Minibinder mutations against the glycerol operon regulatory protein

The target is the glycerol operon regulatory protein, or possibly one domain of it. Its site consists of an exposed strand, neighbouring loops and part of a helix.

Target sequence: MGEKVTAGAALPAGVKSSERTLDVLELLAQSPEPLTMTEISRRLSVPKSSLHKLLGTLERRGWVQTDELTHTRYRVGLRALRAGTSFVDADEVVRLTDPILTALSGQFEEATHLGRLDGAEVVYLAKRESTHPLRMFSAVGRRLPAHATAMGKAMLATMDAAEIESLLGTDLAVLTQRTIRSLEELHEDLALTRERGYGIDDEESADMMRAVAVSLPVDGTHNAISLSAPSARLPREMLPDVASAITAAIDRVVPAP

Starting minibinder, 63 residues: SKEELYKELSDYLFNNYGIDFDFRKFKSKEELLFDLMIIAKFLYKNGSKEMYKIALILYFSVR

Predicted complex (target, then binder):
């Protein structure tokens, strides 16, 4: 008796219109450009007739909006902004780590992030931009596979093997030619991560980009701080010193138990 | 125009690799040249021939 694998579905049977609403909002939030109804229909496999009513409702309520020129391309509307920002405004870890990100960004002039483990993914909760022209794209609320990111690996390294396997399953998403593709490979990487005390993303989540991350010693949730840059600006020999700076910044803000 | 080439290169990098190149944000000519060379080297190995040429055109236009 095999267990049904259901990507993106709620555990109990969901309300179809509610699930479609969430799918549309998530798709639009992830898209760099506004999408037409045809594009949304194709991406979500939802009939245009159903989408027409759904998008009309979302637009009336301000959760999506259309372009002024043609009114044919949809993006997330202003109403959604408060829903998203209310989470980060209330989060204690975000507030606690804000000076860490500021200090590291000032020191290194490269992008820094706070991330949290949520299931098999890292959710980006806060950031400071690199001052350089070339940088990794990131956005608060963006999700990336935990096994492919420095932050994810730093947090996974604090867990035992059974817990890791339960969380990730066996089907590891592949983002680049360097992405870890098996649990065996991941456990080998995590053993090294534990030994050195920080996670490394060596072009595994995005081509051209390297990151280093240190997990936060806070209870309740798994969080990490990272610094990322093009590999050419963050050579491997710098990583121990950057990790040490991240650890020191954490230690100044989060006292040892 | 030069600005059109920058935008074309920036859009290509974002759409294909998720990489942000903000050609208006630099502190010095040397910083921009360094990042353009990173882009050119990457595109030579992995990207489109057209975008590689654009990166080089932009590089030498700053120099």
């Amino acid at each position: 008796m095999g267990e049904k694998v259901t990507a993106g579905a709620a555990l109990p049977a969901g309300v179809k219109s509610s699930e479609r609403t969430l799918d549309v909002l998530e798709l639009l939030a992830q898209s760099p450009e506004p999408l037409t109804m045809t594009e949304i229909s194709r991406r979500l496999s939802v009939p245009k007739s159903s989408l027409h009513k759904l998008l009309g409702t979302l637009e009336r309520r301000g959760w999506v909006q259309t372009d002024e020129l043609t009114h044919t391309r949809y993006r997330v509307g202003l109403r959604a902004l408060r829903a998203g920002t209310s989470f980060v405004d209330a989060d204690e870890v975000v507030r606690l780590t804000d000076p860490i990100l500021t200090a590291l960004s000032g020191q290194f002039e490269e992008a820094t992030h706070l991330g949290r483990l949520d299931g098999a993914e890292v959710v980006y909760l806060a950031k400071r931009e690199s001052t350089h022209p070339l940088r990794m794209f990131s956005a608060v609320g963006r999700r990336l596979p935990a096994h492919a990111t420095a932050m994810g690996k730093a947090m996974l390294a604090t867990m035992d093997a059974a817990e890791i396997e339960s969380l990730l399953g066996t089907d590891l998403a592949v983002l680049t030619q360097r992405t870890i593709r098996s649990l065996e490979e991941l456990h080998e990487d995590l053993a090294l991560t534990r030994e050195r005390g920080y996670g490394i993303d060596d072009e595994e989540s995005a081509d051209m980009m390297r990151a280093v991350a240190v997990s936060l010693p806070v209870d309740g949730t798994h969080n990490a701080i990272s610094l990322s840059a093009p590999s050419a600006r963050l050579p491997r020999e710098m990583l121990p010193d950057v990790a040490s700076a991240i650890t020191a910044a954490i230690d100044r803000v989060v006292p040892a138990p | 125009s030069k600005e059109e080439l920058y935008k074309e290169l920036s859009d290509y990098l974002f759409n294909n690799y998720g990489i942000d190149f903000d050609f208006r944000k630099f502190k010095s000519k040397e910083e921009l040249l360094f990042d353009l060379m990173i882009i050119a080297k990457f595109l030579y190995k992995n990207g489109s021939k057209e975008m590689y040429k654009i990166a080089l055109i932009l590089y030498f236009s700053v120099r």

The binder's strand pairs with the target around Leu134, Arg135 and Phe137, while its second helix reaches target Pro133, Met208 and Arg233. All structures and mutation effects here are computed predictions, not measurements. Each variant mutates the running best, initially the starting design.

What happens when binder Asp35 is changed to Tyr?

Result: Predicted affinity is far lower. Asp35 hydrogen bonds to the backbone of target Leu134 and forms a salt bridge with target Arg233. With Tyr the binder cannot be placed reliably, perhaps because a bulky ring fits this polar spot poorly.

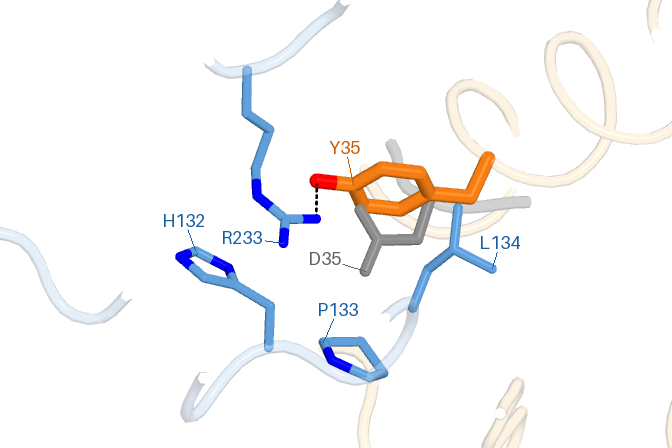
Asp35 to Tyr, with the old side chain gray, the new one orange, and target His132, Pro133, Leu134 and Arg233 blue. The close-ups each come from a single predicted structure, whose polar contacts are dashed; the text goes by what most predictions agree on, which may be fewer bonds.

How does Phe42 to Met fare?

Result: It is expected to hurt. Phe42, on the second helix, rests against target Asp207 and Met208. Met reaches only the latter, suggesting that a broad ring covers this loop better.

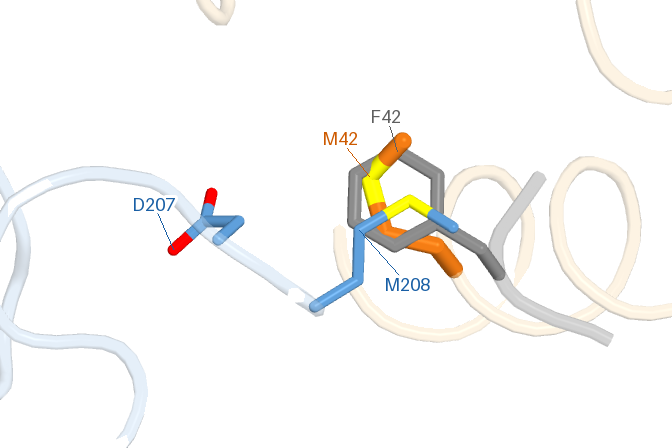
Phe42 to Met, beside target Asp207 and Met208.

What about Asp22 to Pro with Phe42 to Leu?

Result: The pair is predicted to weaken binding greatly. Binder Asp22 makes a backbone hydrogen bond with target Pro133 and a salt bridge with target Arg135. Proline lacks both an amide hydrogen and a charge, and Leu removes the ring at 42. Either mutation could explain why no dependable binding arrangement emerges.

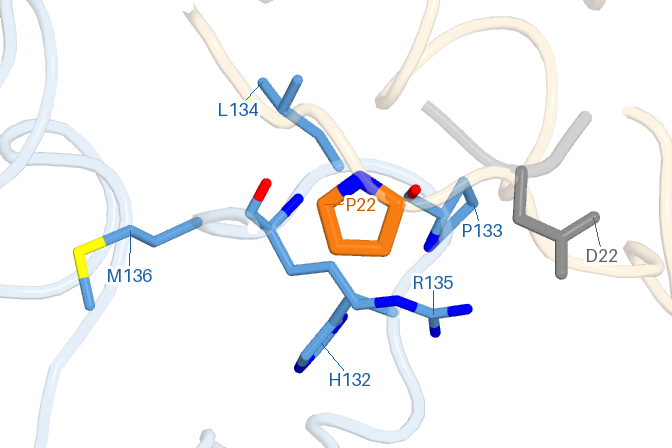
Asp22 to Pro, overlaid on the earlier pose, near target Pro133, Leu134 and Arg135.

What does Asp35 to Gln do?

Result: This variant is far inferior by the score. Its placement is too uncertain to assign contacts. Gln is polar but longer and neutral, so polarity alone seems insufficient beside target Leu134 and Arg233.

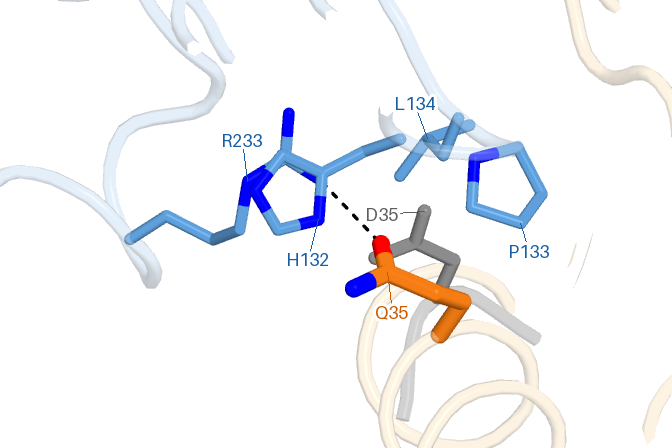
Asp35 to Gln, near target Leu134 and Arg233.

Does Lys27 to His matter?

Result: Predicted affinity is about the same, and the mutation is not kept. This loop position trades a salt bridge with target Glu109 for a hydrogen bond and packing with target Thr131, apparently an even exchange.

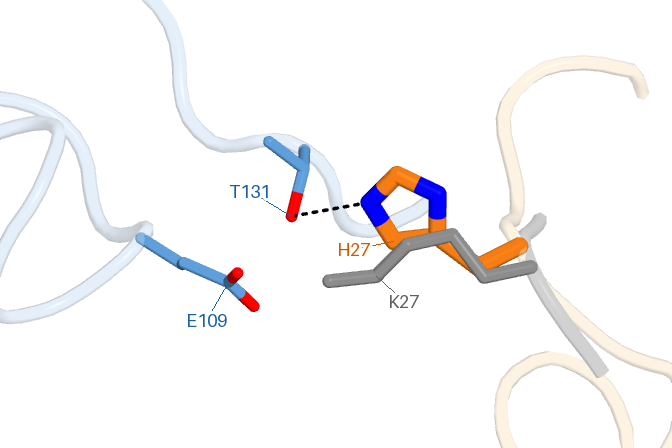
Lys27 to His, with target Glu109 and Thr131.

How about Gly18 to Gln with Lys25 to Phe?

Result: Together they are expected to help, and the variant becomes the running best. Position 18 keeps its backbone hydrogen bond with target Phe137. Binder Lys25 puts a positive charge near target Arg135, whereas Phe is neutral and only grazes the target, so relief of repulsion is a plausible cause.

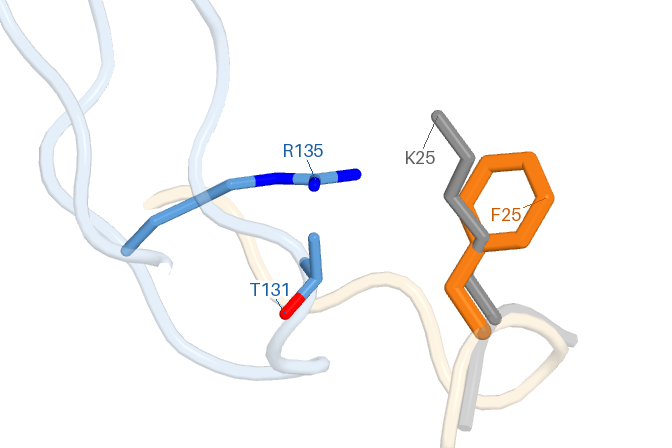
Lys25 to Phe, near target Thr131 and Arg135.

What follows from Gln18 to Gly with Phe25 to Asn?

Result: The variant is level by the score, so Gln18 and Phe25 stay. The backbone bond to target Phe137 persists, and Asn makes as little contact as Phe. Since this variant differs from the start only at 25, the earlier gain probably comes from removing Lys.

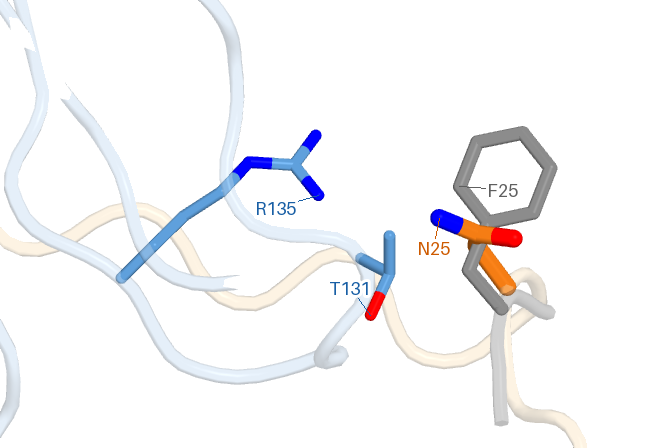
Phe25 to Asn, near target Thr131 and Arg135.

What is the effect of Ser1 to Gly with Asp20 to Ile?

Result: Predicted affinity is higher, and both mutations carry forward. On the binder's strand, Ile20 gives up a salt bridge with target Arg135 but keeps the backbone bond to it and still lies against target Arg135 and Phe137. Branched, nonpolar Ile generally suits strands. It is the likelier contributor, since position 1 has no lasting target contact, though neither mutation is tested alone.

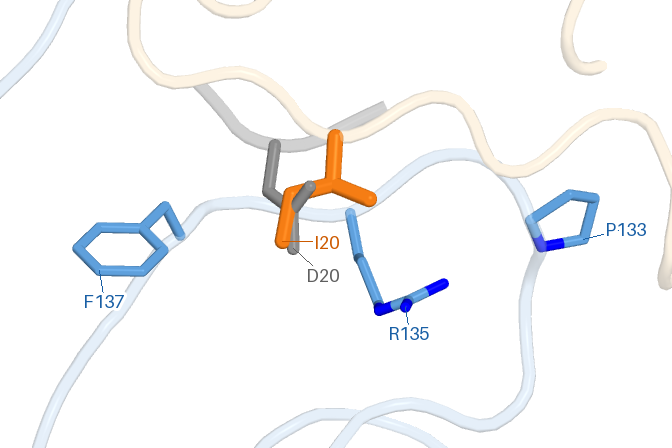
Asp20 to Ile, with target Pro133, Arg135 and Phe137.

And Phe14 to Ala with Phe34 to His?

Result: Little change in binding is predicted, and neither is kept. Binder Phe14 leans on target Phe137, and binder Phe34 on target Arg233. Their replacements scarcely reach the target, so these contacts appear dispensable.

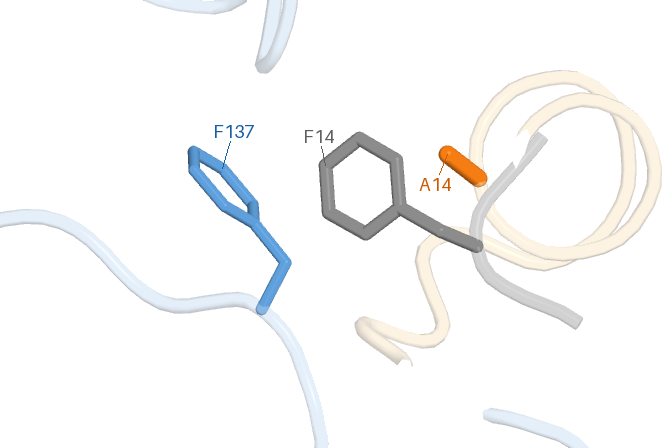
Phe14 to Ala, beside target Phe137.

How do Ile19 to Glu and Phe34 to Tyr fare?

Result: They are expected to hurt badly. Binder Ile19 nestles against target Met136 and Met208, and binder Phe34 against target Arg233, but the variant has no trustworthy placement. A charge among methionines is the likelier problem, given that position 34 appears to tolerate His.

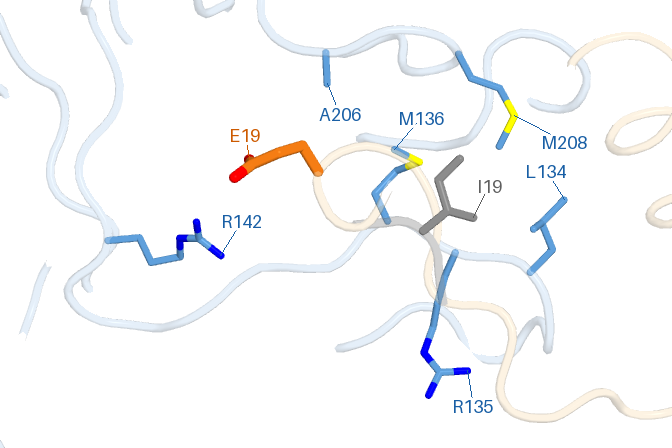
Ile19 to Glu, overlaid on the earlier pose, near target Met136 and Met208.

What comes of Ile20 to Val with Ile38 to Gln?

Result: Predicted affinity holds steady, and the running best stands. Val, also branched, preserves the strand contacts with target Arg135 and Phe137. On the second helix, Gln38 keeps target Ala232 but loses target Leu134, at no evident net cost.

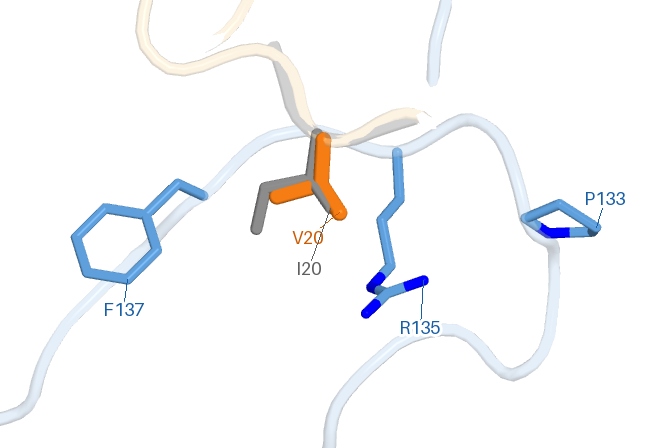
Ile20 to Val, with target Pro133, Arg135 and Phe137.

What about Ile38 to Leu?

Result: It is expected neither to help nor to hurt, and is not adopted. Leu meets target Leu134 and Ala232 as Ile does, suggesting that exact shape matters little here.

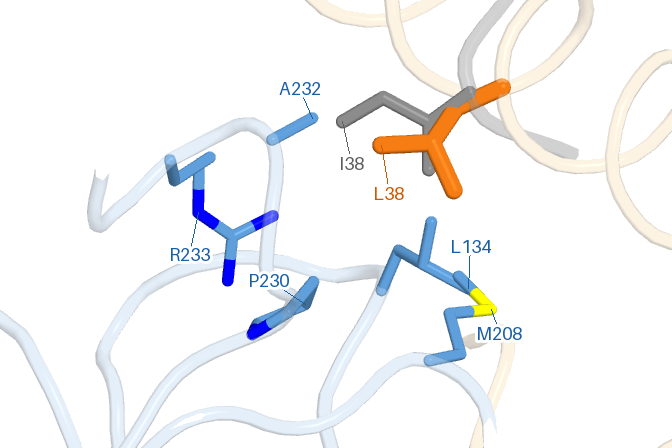
Ile38 to Leu, near target Leu134, Met208 and Ala232.

What happens with Glu31 to His and Asp35 to Leu?

Result: The variant is inferior by the score. Both helix positions still touch the target, but position 31 loses its hydrogen bond to target His132, and position 35 its salt bridge with target Arg233. Losing either acidic side chain could be responsible.

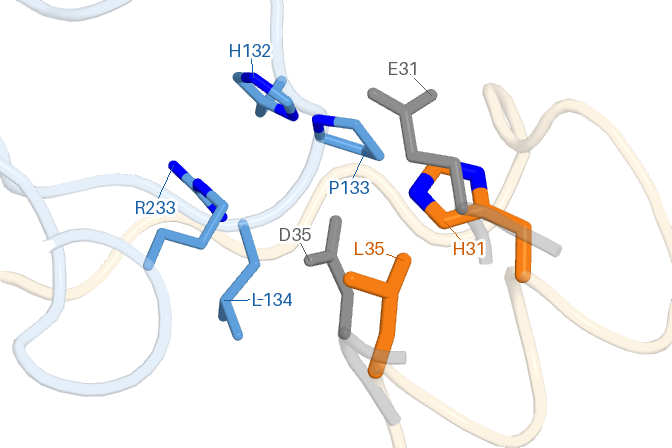
Glu31 to His and Asp35 to Leu, with target His132, Pro133, Leu134 and Arg233.

How does Phe26 to Tyr fare?

Result: It is predicted to strengthen binding and joins the running best. Either ring in this loop sits against target Pro133. The contacts do not explain the gain: the hydroxyl shows no new bond to the target, binder Glu31 loses its bond to target His132, and binder Phe34 and Asp35 lose their contacts with target Arg233.

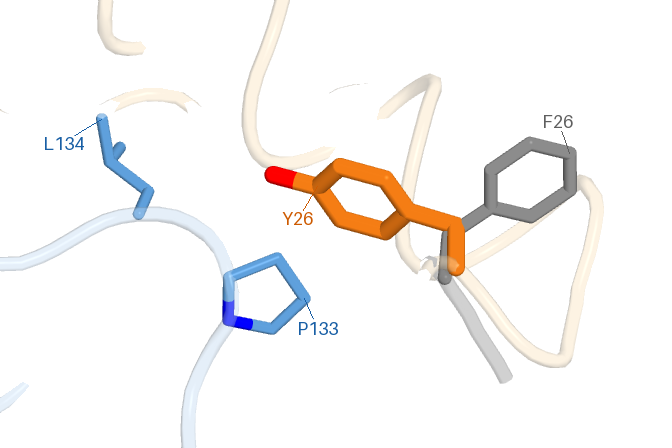
Phe26 to Tyr, with the old binder overlaid on the new pose, beside target Pro133 and Leu134.

What do Ile20 to Glu and Phe21 to Gln do?

Result: Predicted affinity is much lower. Glu20 keeps the strand contacts and adds a salt bridge with target Arg135, but binder Asp22 loses its own bridge to that residue. Gln21 still touches target Leu134, though an amide is probably a poorer partner for leucine than a phenyl ring. The two effects cannot be separated.

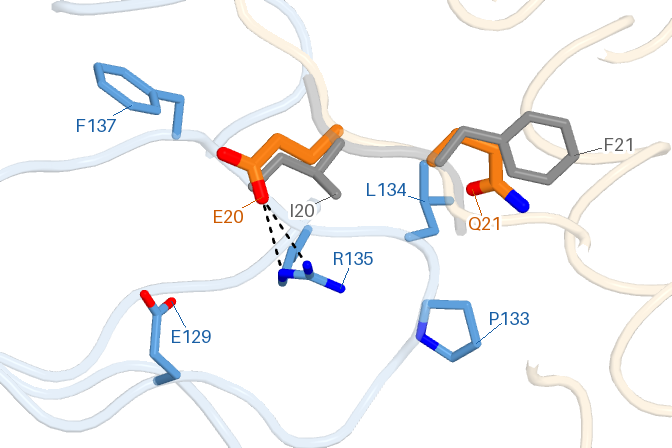
Ile20 to Glu and Phe21 to Gln, with target Leu134, Arg135 and Phe137.

How about Gln18 to Asp with Tyr26 to Phe?

Result: This pair is predicted to weaken binding. Position 18 swaps a hydrogen bond with target Arg142 for a salt bridge, while position 26 stays against target Pro133. Undoing the favorable Tyr may be enough to explain the decline, leaving the effect of Asp18 uncertain.

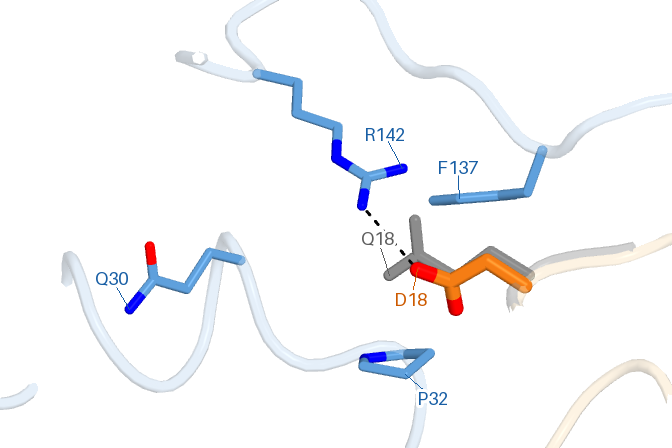
Gln18 to Asp, near target Phe137 and Arg142.

What does Asp35 to Gln do in the present running best?

Result: It is expected to hurt. Here Asp35 only rests against target Leu134, while Gln adds contact with target Pro133 and a hydrogen bond to target Arg233. Binder Tyr26 loses its contact with that proline, however, so the longer side chain may disturb neighbouring packing.

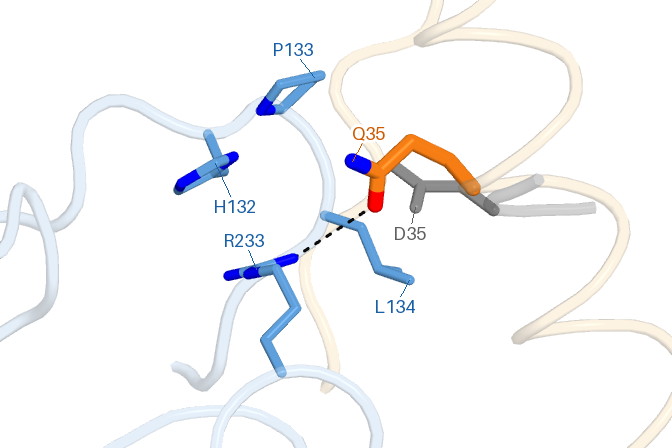
Asp35 to Gln, with target Pro133, Leu134 and Arg233.

The overall best combines Ser1 to Gly, Gly18 to Gln, Asp20 to Ile, Lys25 to Phe and Phe26 to Tyr. It is far superior to the start by the score, and its interface is confidently predicted.

Final sequence: GKEELYKELSDYLFNNYQIIFDFRFYKSKEELLFDLMIIAKFLYKNGSKEMYKIALILYFSVR

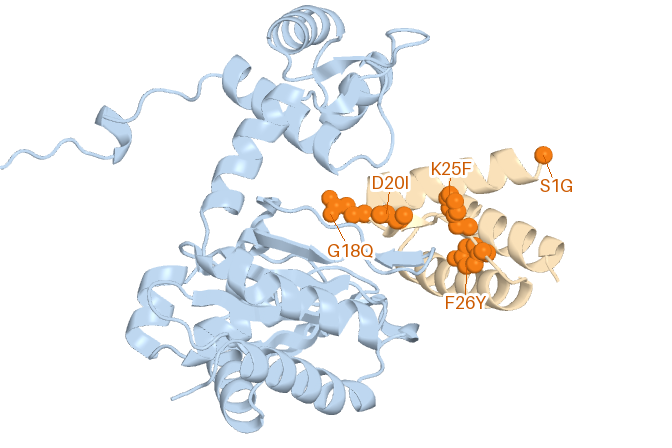
The whole final complex, with the target pale blue, the binder pale orange and side chains that differ from the start as orange spheres.

The predictions favor a binder whose residues 18 to 22 pair through the backbone with target Pro133, Arg135 and Phe137. The middle of that stretch appears to need nonpolar side chains, with Ile at 19, Ile or Val at 20 and Phe at 21, although this evidence comes from paired mutations. Single mutations support Tyr26 against target Pro133, Phe42 over target Asp207 and Met208, and the short, acidic Asp35 beside target Leu134.

Binder positions 14, 27, 34 and 38 look more forgiving. The predictions argue against larger side chains at 35 and, less directly, against Lys at 25, Pro at 22 and charged or polar residues at 19 to 21. An added salt bridge or hydrogen bond does not by itself mean higher predicted affinity.